Scientist: The target is shikimate kinase from Actinomycetes.

Target sequence: MTGPTAPTKPLAVLIGPPGSGKTTVARLLARRLGVGFRDTDRDLEAAAGRRIRELVEEEGEAHFRVREREAVHRALIEHGGVLALGGGAVLEESTQLLLRGHTVVHLAVSVGQLTRRIGTAASRPLLVDDPQARLRTLLTVRTPIYRRLATHTVCGDGPSRVVAARVAQLFAA

Starting binder: MKVELDGKEIDLDDAVMQQLSPDIRLYGKPLEDAEVRPSTVLLVDGEDKVKGAMEMSYSDFYDLIFEFKKQ

Backbone model:
């Protein structure tokens, strides 16, 4: 009985917008749970045979999204620990279908927290500017999708170690 | 161009840059020694001072860049 290893399913898949802290929270959560951490950057580069920057510069967003989808689909059957997905990766319908049957944790971040993290907390007045408006639009469009995909939605505001502890509660015996 | 973050010098010559406003730029580059190679995303003002920093995957950094460029 020495056939190929059976497909592995992640213990937890973290989703949420860029800037929600998924990478840091996923890494801290994996440490807390004694499991591995993975996002899809290395898988994407391995499949493309080149660095992500070069792929985007030479072939553009559409090609990046194709490779991203491939990396995500592979990680969903190979990784048994905590998996963090890119914020746009889950917009692909085939990825959404594959997430059915997984434990999917949505890190919900308020517009205010996302704004502080990504850089509209500059010295400018508190008036809405172009970057903040774009972040609000991103959240308006994407939040319903993240909520629909999630088996759990967890508040992602605050320090990453606190958020990771909050997520870890879902796995407490 | 080089900036300081937490006492370390970071070279931005090879970083991806997105202008957010006349006074604010967003830079992202992989951490060279990271096992997963996440990007450090830096918010830099017009005086080349780092005003904020966060860790995100390179996939997330580009997702953000694509969203900002769609206008």
């Amino acid at each position: 009985m020495t056939g190929p290893t059976a497909p592995t399913k992640p213990l937890a898949v973290l989703i949420g917008p860029p800037g929600s802290g998924k990478t840091t929270v996923a890494r801290l959560l994996a440490r807390r749970l004694g499991v591995g951490f993975r996002d899809t950057d290395r898988d994407l580069e391995a499949a493309a045979g080149r660095r992500i920057r070069e792929l985007v510069e030479e072939e553009g967003e559409a090609h990046f999204r194709v490779r991203e989808r491939e990396a995500v689909h592979r990680a969903l059957i190979e990784h048994g620990g905590v998996l963090a997905l890119g914020g746009g990766a889950v917009l692909e319908e085939s990825t959404q279908l594959l997430l059915r049957g997984h434990t999917v944790v949505h890190l919900a971040v308020s517009v205010g927290q996302l704004t502080r993290r990504i850089g509209t907390a500059a010295s400018r007045p508190l008036l809405v500017d172009d970057p903040q408006a774009r972040l609000r639009t991103l959240l308006t469009v994407r939040t319903p999708i993240y909520r629909r995909l999630a088996t759990h939605t967890v508040c992602g505001d605050g320090p990453s170690r606190v958020v990771a502890a909050r997520v870890a509660q879902l796995f407490a015996a | 161009m080089k900036v300081e973050l937490d006492g370390k010098e970071i070279d931005l010559d090879d970083a991806v840059m997105q202008q957010l406003s006349p006074d604010i730029r967003l830079y992202g580059k992989p951490l060279e020694d990271a096992e997963v190679r996440p990007s450090t995303v830096l918010l830099v003002d017009g005086e080349d001072k780092v005003k904020g920093a966060m860790e995100m995957s390179y996939s997330d950094f580009y997702d953000l860049i694509f969203e900002f460029k769609k206008q």

Colleague: All the structures and outcomes we discuss are model predictions, plausible but untested by experiment.

Scientist: What does Y58R, in the binder's helix, do?

Colleague: Computed binding is essentially unchanged, so the starting design remains the parent. The tyrosine lies against the target's I52 and R53. Arginine trades those contacts for salt bridges to the target's D41 and E45, keeping the backbone hydrogen bond to D41. The binder's R37 loses its own bridge to E45, so gains and losses may cancel.

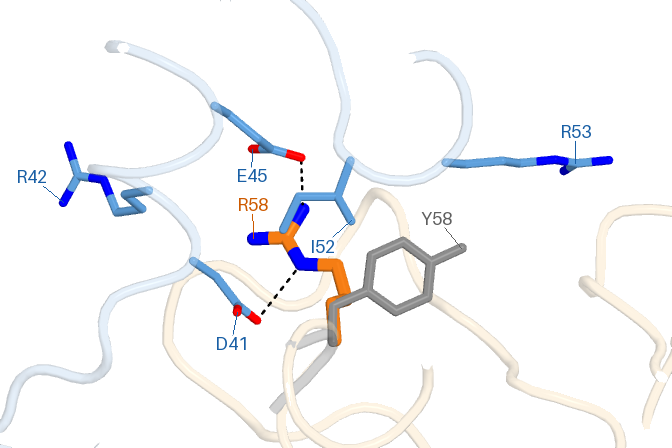
Y58R near the target's D41, E45, I52 and R53, with the old side chain gray, the new one orange and target residues blue. The close-ups each come from a single predicted structure, whose polar contacts are dashed; the discussion ignores those that don't recur across predictions.

Scientist: What about L20F, P22S, E55N and Y62F together?

Colleague: The calculation disfavors them, and they are dropped. The binder repositions, and its residue 20 leaves the target's P131. N55 swaps a salt bridge with the target's R27 for a hydrogen bond to T24. F62 keeps the tyrosine's partners, and position 22 has no lasting contact either way. No single mutation can be blamed.

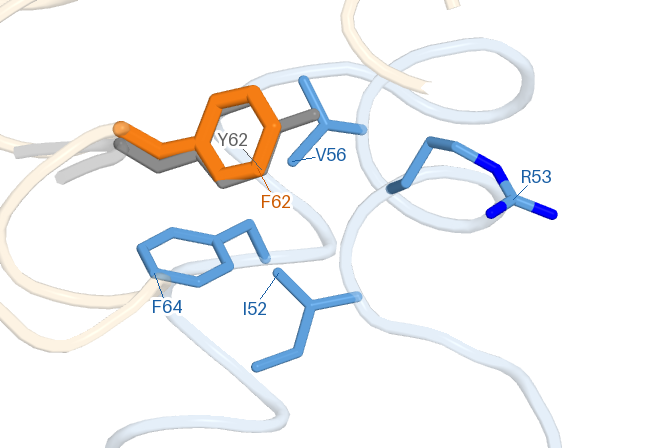
Y62F with the target's I52, R53, V56 and F64.

Scientist: And D60L, back in the helix?

Colleague: Computed binding falls sharply, and the model cannot place the binder reliably. The parent's aspartate sits by the target's P18 and G86, pairs with K22 and hydrogen-bonds to the G87 backbone. Leucine can make neither polar interaction, which probably explains the loss.

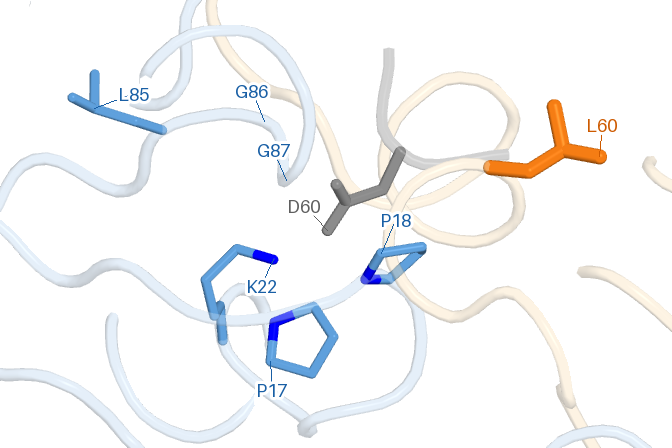
D60L laid onto the parent's pose, near the target's P18, K22, G86 and G87.

Scientist: How does M54Q, on a binder strand, fare?

Colleague: Computed binding goes up, making this the new parent. Glutamine rests against the target's G19 and R117, as methionine did. The gains appear elsewhere: the binder's A53 forms a backbone-to-backbone hydrogen bond with the target's R117, and its V36 meets the target's T23. A polar side chain of similar length may let the strand settle closer.

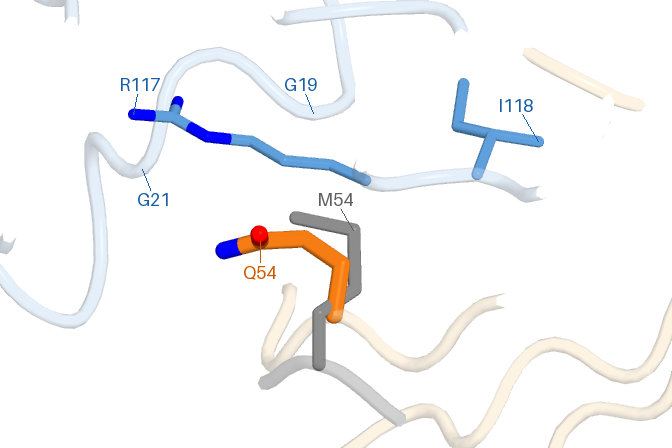
M54Q beside the target's G19, G21, R117 and I118.

Scientist: What happens with F68Y, in the helix?

Colleague: It is strongly disfavored, leaving no trustworthy placement of the binder. Phenylalanine nestles among the target's P131, R134 and L135. Tyrosine adds only a hydroxyl, so this largely nonpolar site may lack room for that group or a partner for it.

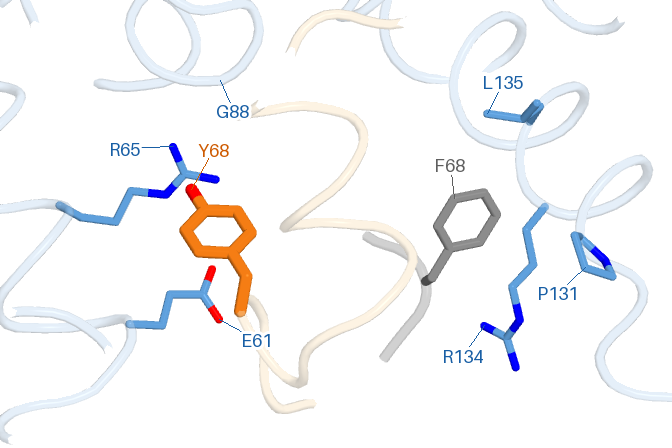
F68Y laid onto the parent's pose, near the target's P131, R134 and L135.

Scientist: And L42W, on one of the strands?

Colleague: Computed binding goes down. The parent's leucine touches the target's I118, whereas tryptophan finds no consistent partner. The binder moves, losing the backbone hydrogen bonds from its D14 and A53 to the target's R53 and R117, respectively. The large ring may not fit the original arrangement.

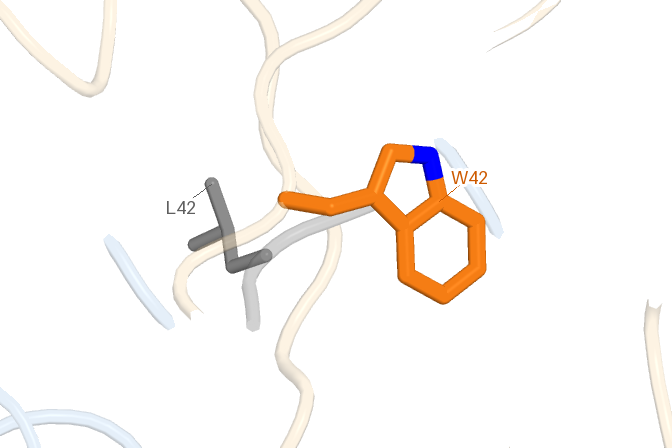
L42W with the old binder laid onto the new pose, and no target residue near enough to draw.

Scientist: What does Y62D do in the helix?

Colleague: The calculation disfavors it. Tyrosine spans the target's I52, R53 and V56, while aspartate reaches only V56 and forms no salt bridge with R53. This patch seems to suit a broad ring better than a short, charged group.

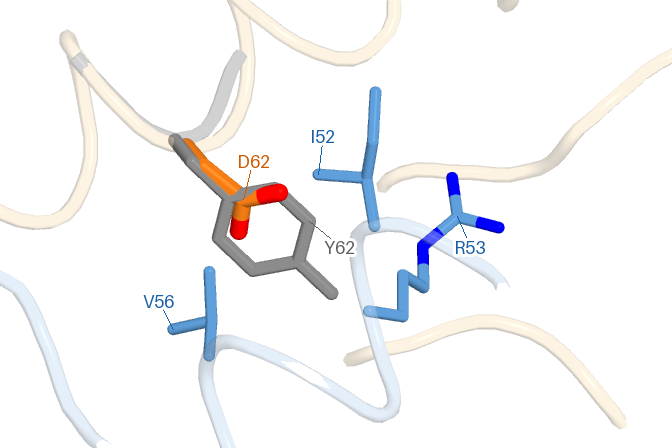
Y62D with the target's I52, R53 and V56.

Scientist: How about E55F, next to the binder's Q54?

Colleague: Computed binding holds about level, and the parent stays. Glutamate hydrogen-bonds to the target's T24 and pairs with R27, while phenylalanine only grazes T24. Those polar contacts apparently add little, perhaps because water competes for them.

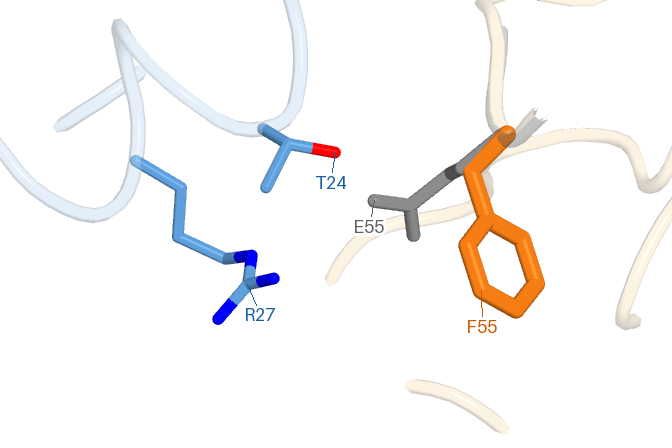
E55F beside the target's T24 and R27.

Scientist: Suppose S21Q, E35R, L42F and E55I are combined?

Colleague: Computed binding drops steeply. The binder's residue 21 leaves the target's P131 and just brushes L126, and its residue 42 loses the target's I118. Positions 35 and 55 both give up salt bridges to the target's R27, though R35 gains a backbone hydrogen bond to the target's R42 and I55 meets T23. The binder's A53 also loses its backbone bond. These effects cannot be separated.

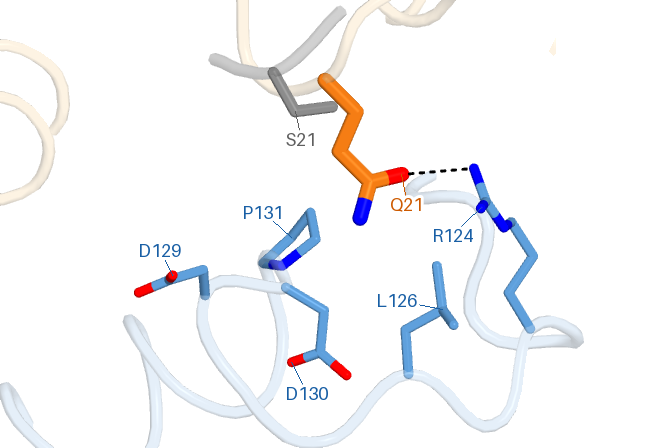
S21Q near the target's L126 and P131.

Scientist: What about D60S, F66N, F68Q and K70E?

Colleague: That design is heavily disfavored, with no dependable binding arrangement. It removes the charge that pairs with the target's K22. It also puts polar amides in place of F66, which lies against the target's V56, E61 and F64, and of F68, beside L135. The parent's K70 bonds to the target's R134 through its backbone, so its part is less clear. Several likely anchors go at once.

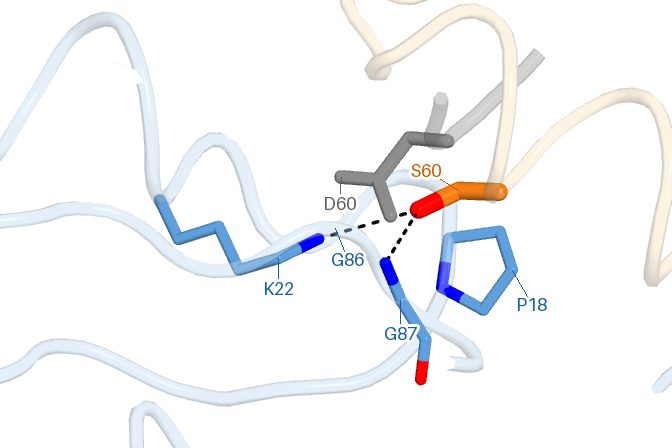
D60S with the target's P18, K22, G86 and G87.

Scientist: And K51S, Q54V, E55P and K70N?

Colleague: Computed binding decreases. Valine at 54 keeps the target's R117 but exchanges G19 for I118. Proline at 55 loses the polar links to the target's T24 and R27, and lacks the backbone NH that strands often use. N70 bonds to the target's E61 instead of R134, while S51, like the lysine, hardly reaches the target. Any of these could contribute.

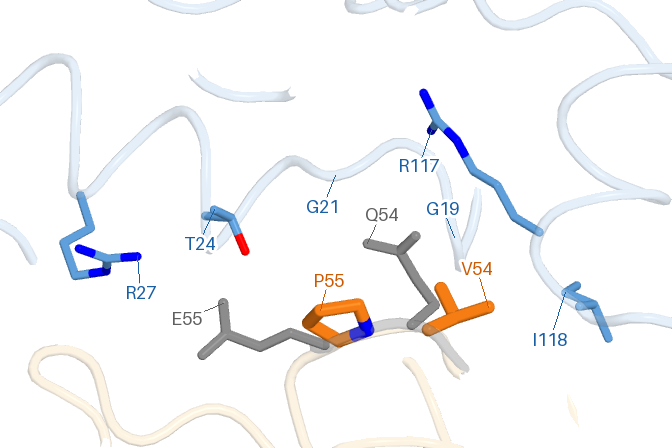
Q54V and E55P near the target's G19, T24, R27, R117 and I118.

Scientist: What does L42Y do?

Colleague: It is disfavored as well. Like tryptophan, tyrosine loses the target's I118 and the binder repositions, with its D14 and V16 leaving the target's R53. All three aromatics tried here lose I118, which suggests that leucine's smaller size fits better.

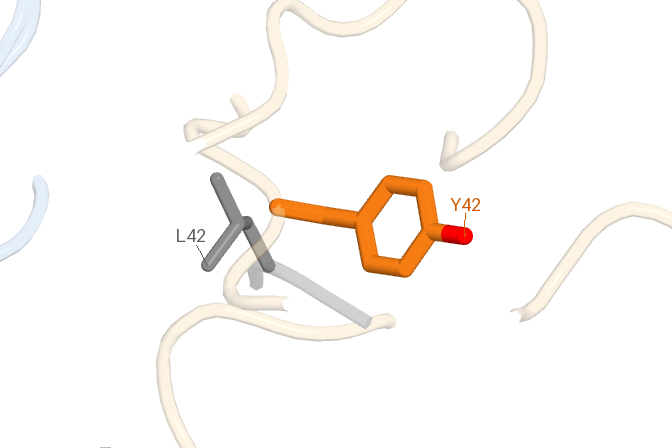
L42Y with the old binder laid onto the new pose, and no target residue within drawing range.

Scientist: How do D48N, K51L, Y58W and F68L fare?

Colleague: The calculation favors this design, and it becomes the parent. Where lysine only skimmed the target's R116 and G119, L51 settles against G119, A122 and S123. W58 keeps the contacts with the target's D41 and I52, and L68 keeps P131, R134 and L135, so that site doesn't require a ring. Position 48 stays out of regular contact. The new packing at 51 is a plausible cause, but no design isolates it.

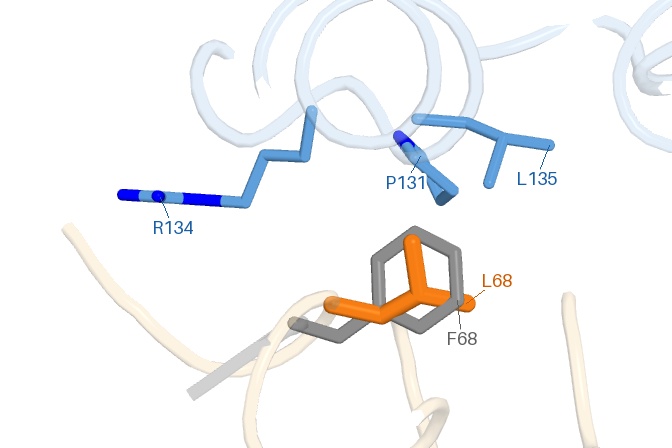
F68L among the target's P131, R134 and L135.

Scientist: What about R37Q, L51T, Q54V and W58S?

Colleague: Computed binding goes down a long way, so the parent stands. T51 loses the leucine's contacts, and V54 leaves the target's G19 and scarcely meets R117. Q37 gives up the target's D41 and only brushes R42, while S58 retains D41 and I52. Every side chain shrinks, so thinner packing may be responsible.

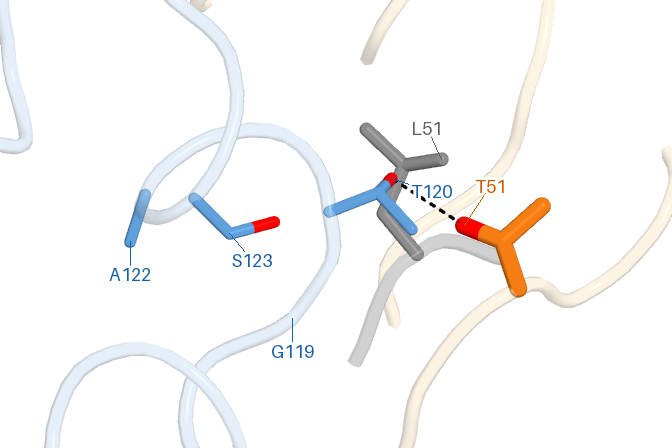
L51T near the target's G119, T120, A122 and S123.

Scientist: And P38Q, on a binder strand?

Colleague: Computed binding rises, and the mutation is kept. The parent's proline has no lasting target contact, but glutamine reaches the target's T23, and the binder's A34 gains a backbone hydrogen bond to the target's R42. Replacing proline may also relax the strand. The binder's E55 loses its links to T24 and R27, again suggesting they are dispensable.

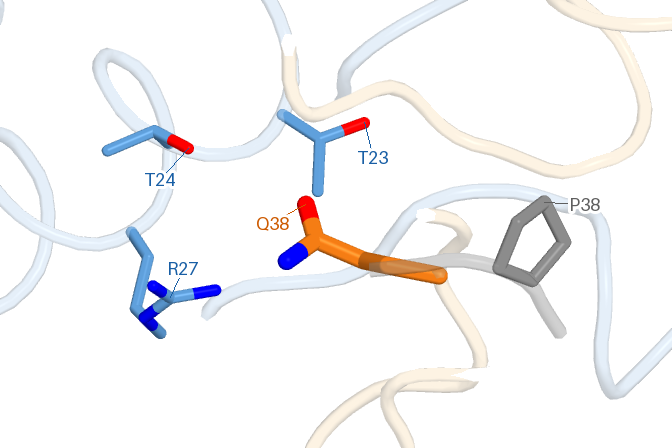
P38Q with the target's T23, T24 and R27.

Scientist: Which design is best overall?

Colleague: That last one, carrying P38Q, D48N, K51L, M54Q, Y58W and F68L. Its computed binding is far above the start's, and its interface is predicted with confidence.

Final binder: MKVELDGKEIDLDDAVMQQLSPDIRLYGKPLEDAEVRQSTVLLVDGENKVLGAQEMSWSDFYDLIFELKKQ

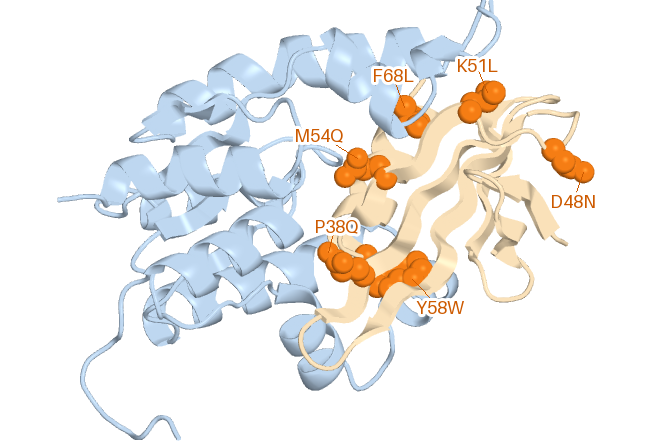
The final complex, with the target pale blue, the binder pale orange and side chains that differ from the start as orange spheres.

Scientist: So what does this target want from a binder?

Colleague: The predictions favor a helix that supplies both acidic and nonpolar side chains. Its D60 pairs with the target's K22, Y62 covers I52, R53 and V56, and leucine or phenylalanine at 68 sits against R134 and L135. Its D63 and E67 meet the target's R142, and its L64 and F66 add packing, though none of those four was changed alone. Position 58 is more tolerant, as is 55 on the neighboring strand.

On the strands, the calculation favors glutamine at 54 by the target's G19 and R117, glutamine at 38 by T23, leucine at 42 and probably leucine at 51. It disfavors aromatics at 42, replacing the acid at 60, aspartate at 62 and a polar group such as tyrosine's hydroxyl at 68.